# Reshaping a helical minibinder for an ArpU family regulator

Our starting design is a 79-residue minibinder with three helices, set against an ArpU family transcriptional regulator from Bacillales. All structures and binding effects here are computed predictions, not measurements.

Target: MKQSKLIEEVTQIATLKAIEVFNDQKEQAIQKEQSKRLHNTKLLLKHYQEFKLYVEKIDEDVKVSIPRVLVSEGKNLIDLITFGEDIISSIKETSKRTIAMVQYIDKALDTLDYMYKQENNVRYFNILKKRYVDGQTISYLAEYYHMNDRSIYKALESATERLSILLFGVYGIKVE

Starting design: NDDDDEELKILISIIIIVALQAMSRAKHGGDDAKEKGEDLEDILEKVIDLAENGGDDDEIKKAVRDFVKAFVKVVDALQ

Modelled complex:
Amino acid sequence: MKQSKLIEEVTQIATLKAIEVFNDQKEQAIQKEQSKRLHNTKLLLKHYQEFKLYVEKIDEDVKVSIPRVLVSEGKNLIDLITFGEDIISSIKETSKRTIAMVQYIDKALDTLDYMYKQENNVRYFNILKKRYVDGQTISYLAEYYHMNDRSIYKALESATERLSILLFGVYGIKVE
Amino acid sequence: NDDDDEELKILISIIIIVALQAMSRAKHGGDDAKEKGEDLEDILEKVIDLAENGGDDDEIKKAVRDFVKAFVKVVDALQ
Repeated sequence: MKQSKLIEEVTQIATLKAIEVFNDQKEQAIQKEQSKRLHNTKLLLKHYQEFKLYVEKIDEDVKVSIPRVLVSEGKNLIDLITFGEDIISSIKETSKRTIAMVQYIDKALDTLDYMYKQENNVRYFNILKKRYVDGQTISYLAEYYHMNDRSIYKALESATERLSILLFGVYGIKVE
Repeated sequence: NDDDDEELKILISIIIIVALQAMSRAKHGGDDAKEKGEDLEDILEKVIDLAENGGDDDEIKKAVRDFVKAFVKVVDALQ
């Protein structure tokens, strides 16, 4: 029996359990705080390419390796984007915050891509990425995917809501 | 193989995301939540170390299972 097969089984179980817990939190997190988190998600996405260009000038190795800057900075970064007033300026205050933000968004996008692939709906991820990462217009996406504008907006809304859960979801959990 | 490595990378991404969210929330919780968040941080560091250094199968399996348990304890403490 292969040792790598046992790792694969444990990895799949841990992945499903983490997703299950995260989805349970999604149901509890939908409240008035959801609109703030959705707004901040859109704001982060709109500046994501700017962050990436800044990071490429500073430290290219971080983007292809284990996200150590994110691990060291991450819980303070999440506080900043959850509770901060001017989060874009705050992210840009230091190179480490900008690097960590890119790494966090990258991991959230990778996870979103995986989730849509498991659902055979990767088109929704691609619409979101083309819109916010590549800067494509609604009209371009409608033509490219043979969808009307309303359908593109709905796909974007759905994908962005899901991304907001990945970026902020645990903070929606019931707290007294 | 290459497929196993890709699955591990996605798993690590998920673990990092949910761990950092839970740890950030735990900082602002009661004493039990803070304690559980510190425990989760220790497990996250071990998972990252194993991912970087290619730990053996049993070490990785144990670390991932320990992560799931620690994560659930944080979530419970936050409720």

The binder's first helix makes most of the contacts, running from the target's Tyr114 past Lys107 and Leu70 to Asp79. Its second helix forms salt bridges with the target's Arg68 and Lys75, and its third reaches the target's Lys17. Each round mutates the incumbent, the best binder so far.

## Round 1: p.Gln21Arg/p.Ser24Ala

Binder Gln21 hydrogen-bonds to the target's Tyr104 and the backbone of Leu166 and Val170; binder Ser24, to its Asp79. Will this variant bind less or more avidly than the incumbent?

Prediction: Less avidly.

The pose shifts. Arg21 keeps only the Leu166 hydrogen bond and approaches the target's like-charged Lys17, while Ala24 cannot bond to Asp79. Either mutation could be responsible.

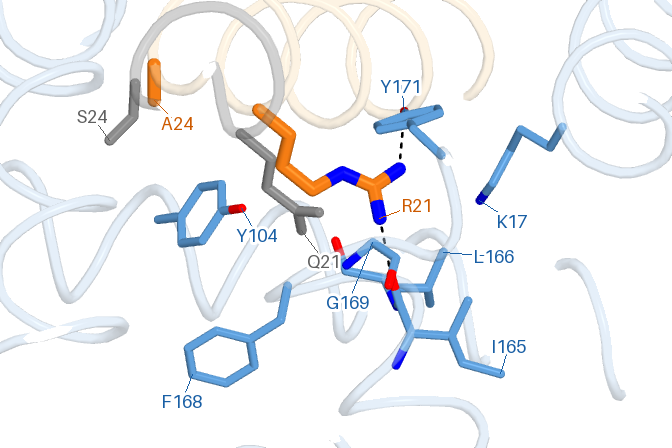
Binder p.Gln21Arg/p.Ser24Ala (old side chains gray, new orange), with target Lys17, Tyr104 and Leu166 in blue. Throughout, dashed lines are the polar contacts of just the one model drawn; the text counts only contacts that most of the models share.

## Round 2: p.Glu7Met/p.Leu11Ala/p.Ile16Leu

In helix 1, Glu7 and Leu11 lack steady contacts, and Ile16 rests on target Leu70. Does this variant retain less affinity than the incumbent?

Prediction: No, about the same, so the incumbent stays.

Met7 reaches target Ile7 and Thr11, Ala11 only grazes the surface, and Leu16 moves to target Pro67. Gains and losses may cancel.

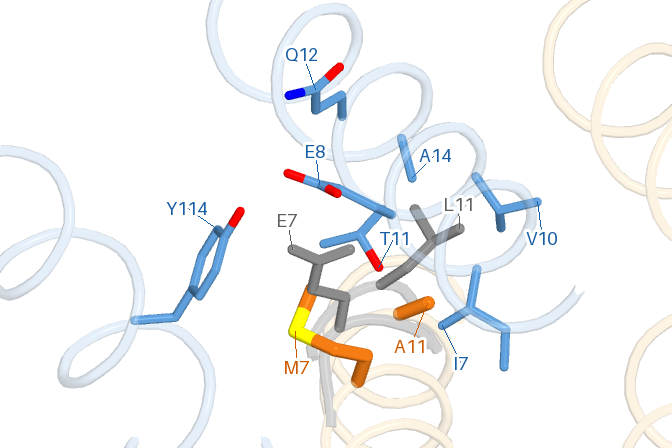
Binder p.Glu7Met/p.Leu11Ala with target Ile7, Val10 and Thr11.

## Round 3: p.Leu11Arg/p.Ser24Thr/p.Lys27Pro

Binder Leu11 has no steady partner. Ser24 bonds to target Asp79, and Lys27 engages target Lys75, Asn76 and Asp79. Do these mutations improve affinity?

Prediction: No, affinity is poorer.

Arg11 meets target Glu8 and Gln12, but the pose moves and binder positions 24, 27 and 28 lose their bonds to Asp79. Proline, lacking a backbone NH, may also distort the helix.

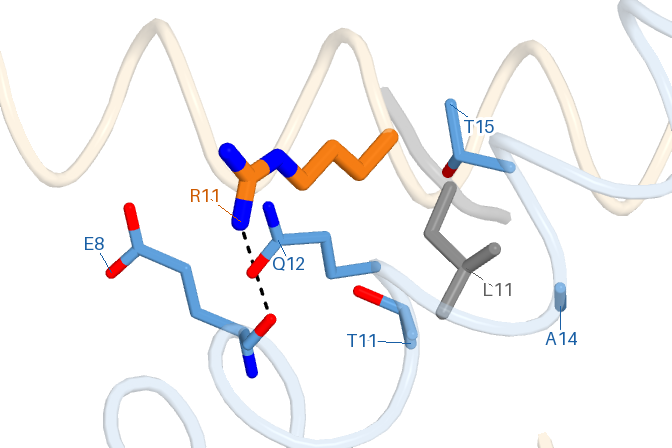
Binder p.Leu11Arg with target Glu8 and Gln12.

## Round 4: p.Gln21Tyr/p.Glu52Trp

Binder Gln21 bonds to target Tyr104 and nearby backbone, while Glu52, in helix 2, pairs with target Arg68. Can you tell whether binding becomes less or more avid?

Prediction: Less avid.

Tyr21 lies against target Phe22 and Gly169, and Trp52 against target Pro67. Ring packing apparently cannot replace the lost polar interactions.

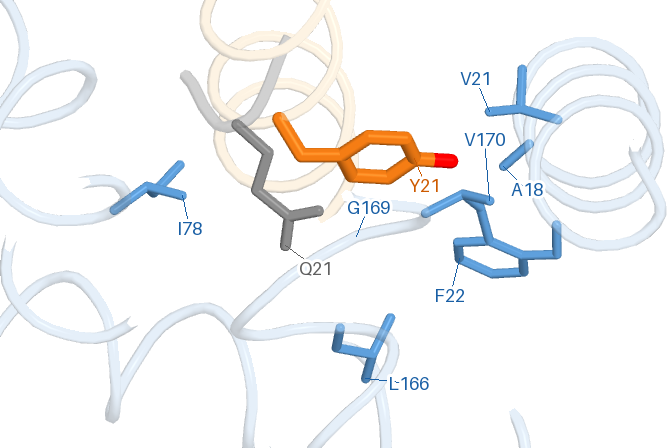
Binder p.Gln21Tyr with target Phe22 and Gly169.

## Round 5: p.Ile17Gln/p.Ser24Ala

Binder Ile17 sits against target Lys107 and Ala108; Ser24 touches target Ile78 and bonds to Asp79. Does the variant keep less affinity?

Prediction: Yes, it keeps less.

Gln17 adds a hydrogen bond to target Thr111, but Ala24 loses the one to Asp79. Burying an amide among greasy contacts may also cost more than its bond repays.

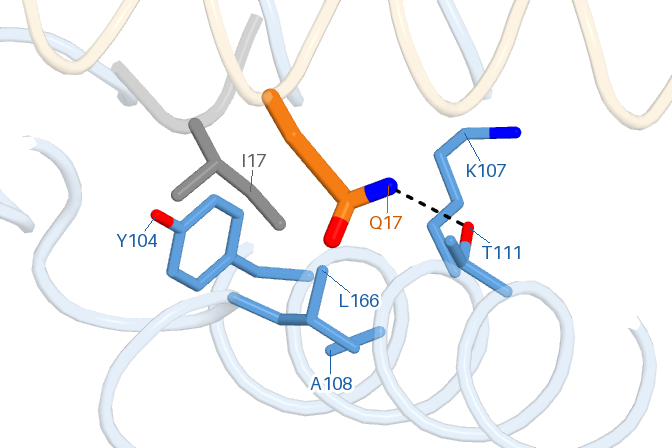
Binder p.Ile17Gln with target Lys107, Ala108 and Thr111.

## Round 6: p.Ile17Tyr/p.Arg25Leu/p.Asp57His

Binder Ile17 contacts target Lys107 and Ala108, Arg25 leans on target Tyr171, and Asp57, in helix 3, brushes target Gln3. Is affinity better than the incumbent's?

Prediction: No, it is far poorer.

All three replacements gain contacts, with Tyr17 bonding to the backbone of target Leu166. Yet binder Ile10 leaves target Tyr114, and Gln21 loses its bond to target Val170. Perhaps the ring crowds the helix.

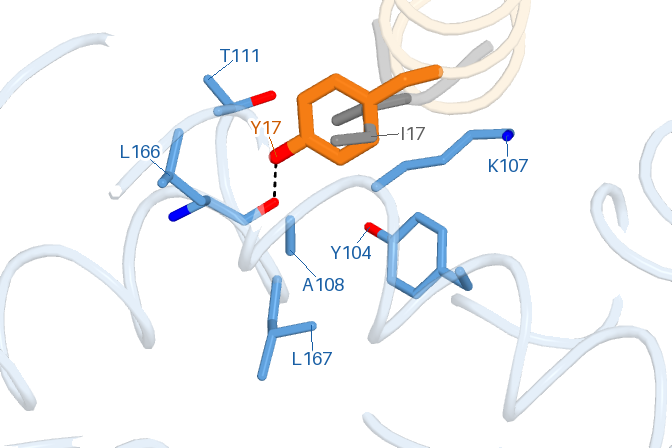
Binder p.Ile17Tyr with target Tyr104, Lys107, Ala108 and Leu166.

## Round 7: p.Ser13Gly/p.Ala51Trp/p.Arg65Gln

Binder Ser13 touches target Lys107; Ala51 and Arg65, in helices 2 and 3, have no steady partners. Would you expect less or more avid binding?

Prediction: About equally avid, and the incumbent stands.

Gly13 nearly loses Lys107, Trp51 finds target Gln3 and Ile66, and Gln65 skims target Val10. Serine seems dispensable here, unless the added packing compensates.

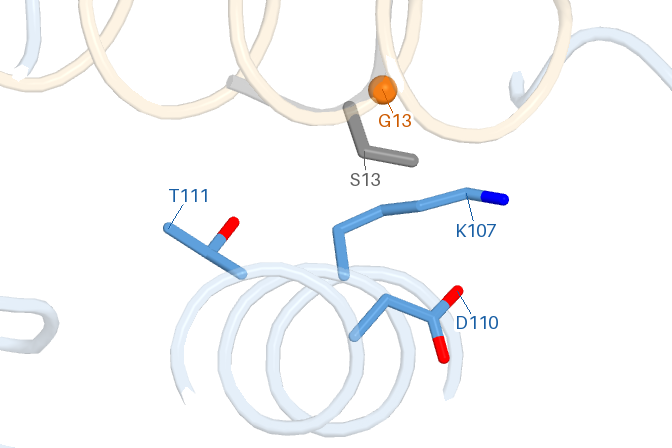
Binder p.Ser13Gly with target Lys107 and Asp110.

## Round 8: p.Ile14Leu/p.Ile17Trp

Binder Ile14 rests on target Thr111, one turn from Ile17 on target Lys107 and Ala108. Does this variant retain less affinity?

Prediction: Yes, far less.

No reliable binding arrangement emerges, so new contacts cannot be assigned. Tryptophan's bulk is the likelier culprit, since leucine is no larger than isoleucine.

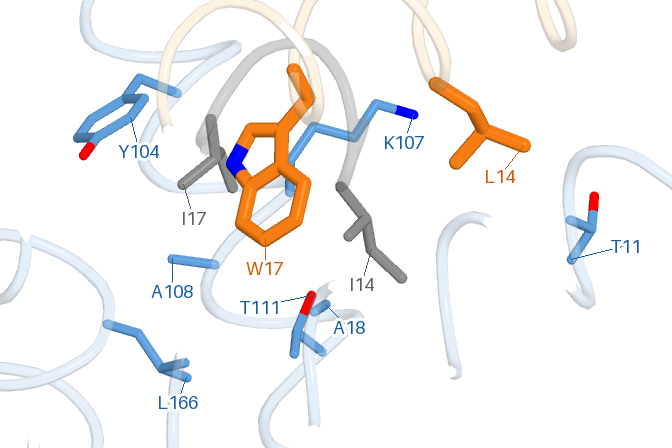
Binder p.Ile14Leu/p.Ile17Trp with target Lys107, Ala108 and Thr111.

## Round 9: p.Leu11Phe/p.Leu44Trp/p.Glu52Trp

Binder Leu11 lacks steady contacts, Leu44 grazes target Val71, and Glu52 pairs with target Arg68. Do these aromatics give better affinity?

Prediction: No, far poorer affinity.

Phe11 covers target Thr11, Ala14 and Thr15, Trp44 meets Val71, and Trp52 trades Arg68 for target Pro67. Binder Gln21 loses its bond to target Val170. The combined bulk may disturb the fit.

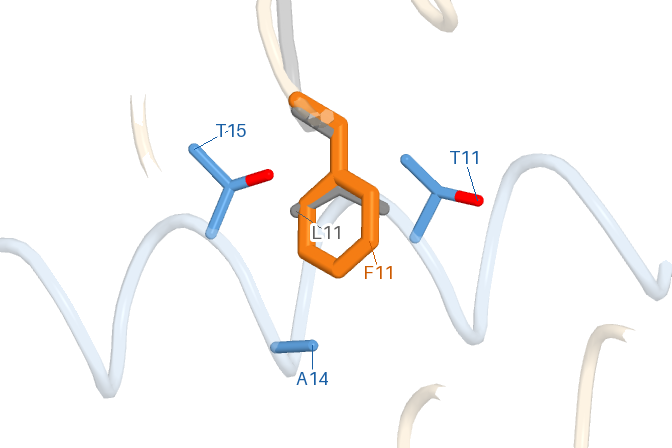
Binder p.Leu11Phe with target Thr11, Ala14 and Thr15.

## Round 10: p.Arg25Glu/p.Phe71Pro

Binder Arg25 lies against target Tyr171, and Phe71, in helix 3, has no steady contact. Does the variant bind less or more avidly?

Prediction: Less avidly.

Glu25 keeps Tyr171 and gains backbone hydrogen bonds there and at target Gly172, so the contacts do not explain the decline. Pro71, still without a partner, may disrupt its own helix.

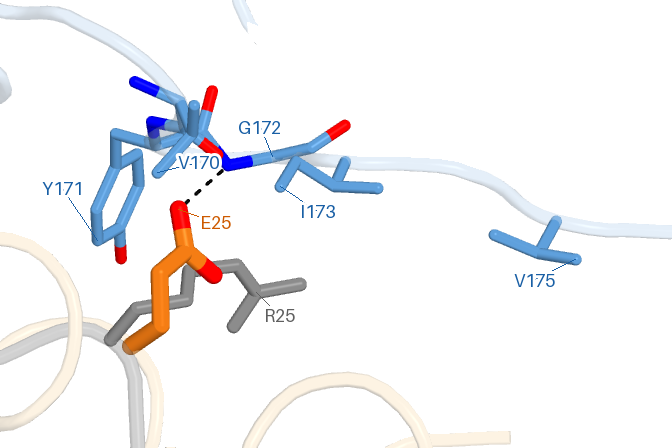
Binder p.Arg25Glu with target Tyr171 and Gly172.

## Round 11: p.Ser13Trp/p.Val18Tyr/p.Asp58Gln

Binder Ser13 touches target Lys107, whereas Val18 and Asp58 make no lasting contact. Is less affinity retained?

Prediction: Yes, much less.

Trp13 spans target Leu70 and Lys107, Tyr18 reaches target Ile19 and Phe22, and Gln58 remains unengaged. Binder Ile16 loses Leu70 and Gln21 its bond to target Val170, suggesting that the rings displace useful contacts.

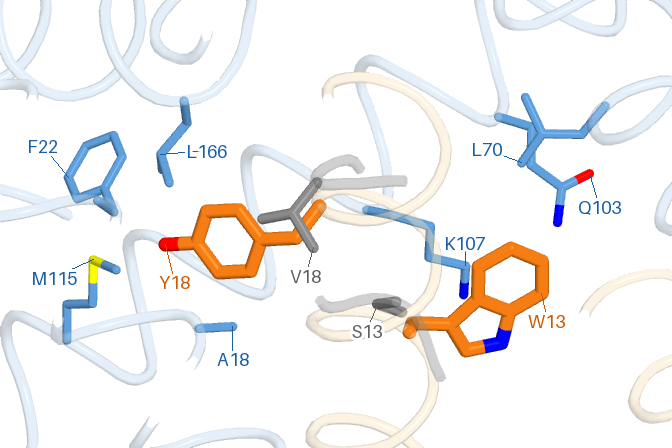
Binder p.Ser13Trp/p.Val18Tyr with target Phe22, Leu70 and Lys107.

## Round 12: p.Leu11Val/p.Ile14Leu

Binder Leu11 has no regular partner, and Ile14 sits on target Thr111. Does this pair improve affinity?

Prediction: No, it is about equal, and neither mutation is kept.

Val11 touches target Ile7, and Leu14 preserves the Thr111 contact. That tolerance points to Trp17 as the trouble in round 8.

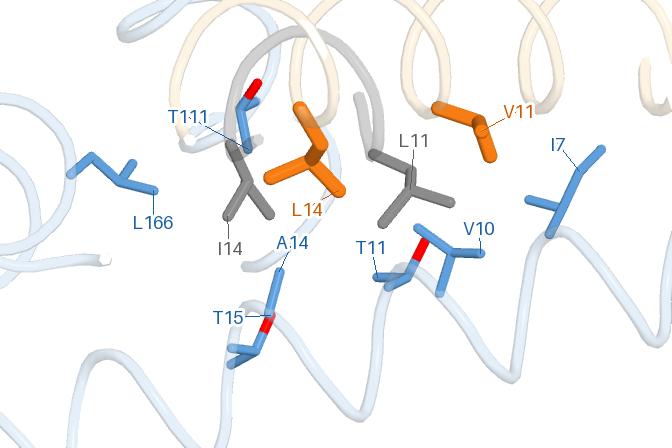
Binder p.Leu11Val/p.Ile14Leu with target Ile7 and Thr111.

## Round 13: p.Ile17Leu/p.Ile48Val

Binder Ile17 contacts target Lys107 and Ala108, while Ile48, in helix 2, brushes target Val71. Less avid binding, or more?

Prediction: More avid. Both mutations enter the new incumbent.

Leu17 keeps both partners and adds target Tyr104, and binder Gln21 gains a backbone bond to target Leu167. Val48 still only skims the surface. Leucine's different branching plausibly improves the fit without extra bulk, though neither mutation is tested alone.

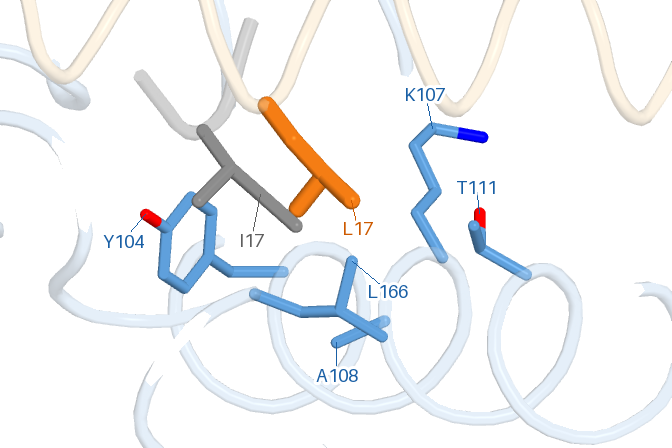
Binder p.Ile17Leu with target Tyr104, Lys107 and Ala108.

## Round 14: p.Leu11Phe/p.Ile16Thr

In the new incumbent, Leu11 nestles against target Leu6, Ile7 and Val10, and Ile16 against target Leu70 and Lys107. Does the variant retain less affinity?

Prediction: Yes, it retains less.

Thr16 keeps both partners, but Phe11 swaps its hydrophobic patch for target Thr11, and the pose shifts. The ring may not fit where leucine does.

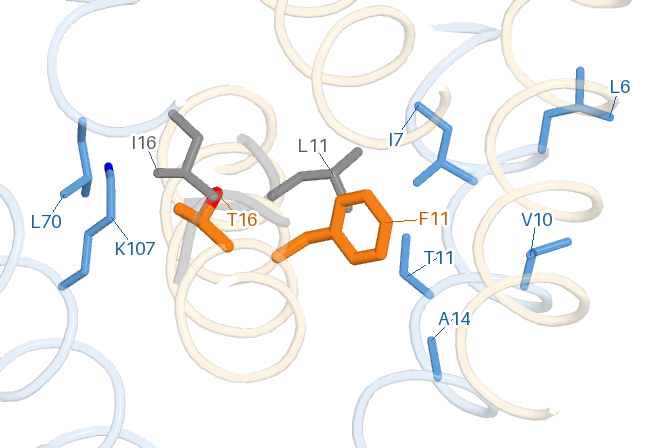
Binder p.Leu11Phe/p.Ile16Thr with target Val10, Thr11, Leu70 and Lys107.

## Round 15: p.Leu11Phe/p.Ser24Met

Binder Leu11 occupies that same patch, and Ser24 now hydrogen-bonds to target Asp79, Tyr171 and the Lys75 backbone. Do these mutations give better affinity?

Prediction: No, poorer affinity.

Phe11 moves to target Glu8, Thr11 and Tyr114. Met24 reaches target Phe83 but gives up serine's hydrogen bonds. Both probably sacrifice a close fit for size.

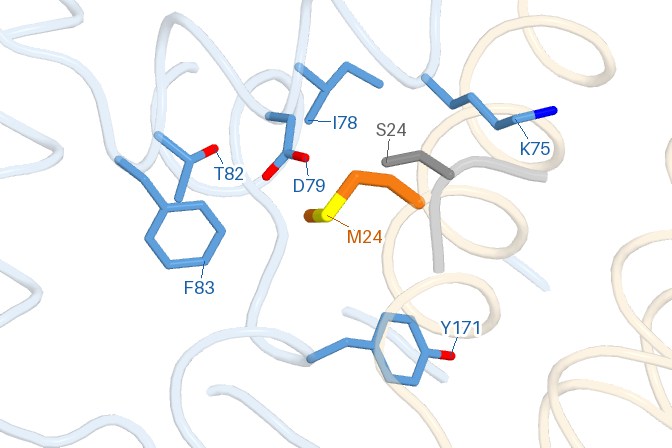
Binder p.Ser24Met with target Lys75, Asp79 and Phe83.

## Round 16: p.Glu52Asp/p.Phe71Arg/p.Val72Gln

Binder Glu52 touches target Pro67 and pairs with Arg68. Phe71 now contacts target Ala14 and Val170, and Val72 meets target Lys17. Will binding be less or more avid?

Prediction: More avid. This variant becomes the incumbent.

Asp52 loses the salt bridge, Arg71 settles on target Ile13, and Gln72 has no steady contact. Binder Ile14 gains target Val10, while Arg25 nears the like-charged target Arg37. These contacts do not explain the gain, and no single mutation can be credited.

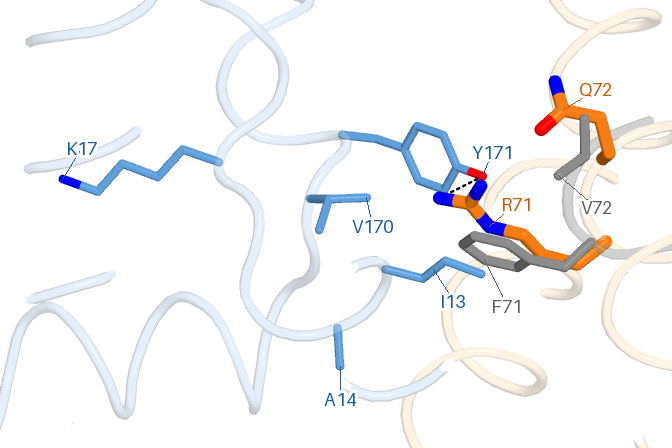
Binder p.Phe71Arg/p.Val72Gln with target Ile13, Ala14 and Lys17.

## Round 17: p.Ile16Thr/p.Val18Ile

Binder Ile16 contacts target Leu70 and Lys107, and Val18 contacts target Ile13 and Ala14. Does this variant hold less affinity?

Prediction: No, about the same, so the incumbent remains.

Thr16 keeps its partners, and Ile18 switches to target Val170 and Tyr171. Binder Gln21 gains backbone bonds there as helix 3 leaves Ile13, perhaps an even trade. Threonine's tolerance here hints that Phe11 drives the loss in round 14.

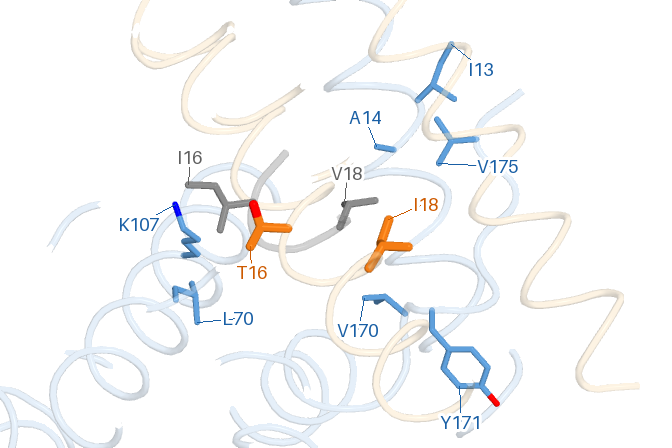
Binder p.Ile16Thr/p.Val18Ile with target Leu70, Lys107, Val170 and Tyr171.

## What does this target want?

The overall best comes from round 16 and carries p.Ile17Leu/p.Ile48Val/p.Glu52Asp/p.Phe71Arg/p.Val72Gln. It is predicted to bind far better than the start, with a confidently modelled interface.

Final design: NDDDDEELKILISIIILVALQAMSRAKHGGDDAKEKGEDLEDILEKVVDLADNGGDDDEIKKAVRDFVKARQKVVDALQ

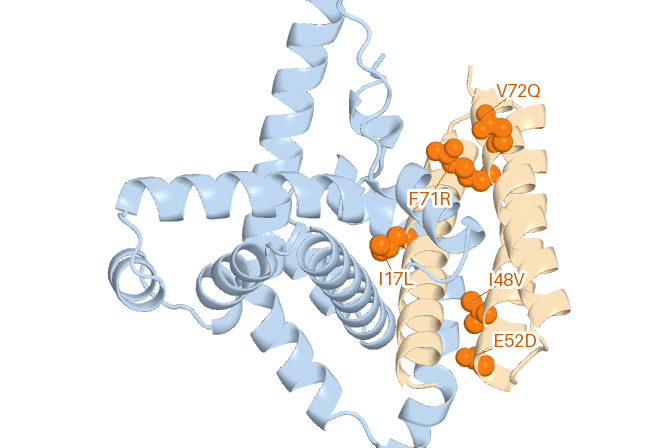
The final complex, with the target pale blue, the binder pale orange and side chains that differ from the start as orange spheres.

The predictions favor a first helix with modest aliphatic side chains at binder positions 10, 11, 14, 17 and 20, including leucine at 17 against target Tyr104, Lys107 and Ala108. Position 16 appears more forgiving.

They also favor polar anchors: binder Gln21 bonding to target Tyr104 and the backbone around Leu166, and Ser24, Lys27 and His28 gathered on target Asp79. Binder Glu41 and Asp49 keep salt bridges to target Lys75 and Arg68, though neither is tested, while the bridge from position 52 appears expendable.

What should we avoid? Every variant with proline in a helix, a replacement for Gln21 or Ser24, or a ring at binder position 11, 13, 17, 18 or 52 is predicted to bind worse. Because mutations come in groups, individual blame remains an inference, but the predictions favor snug packing and preserved hydrogen bonds over added bulk.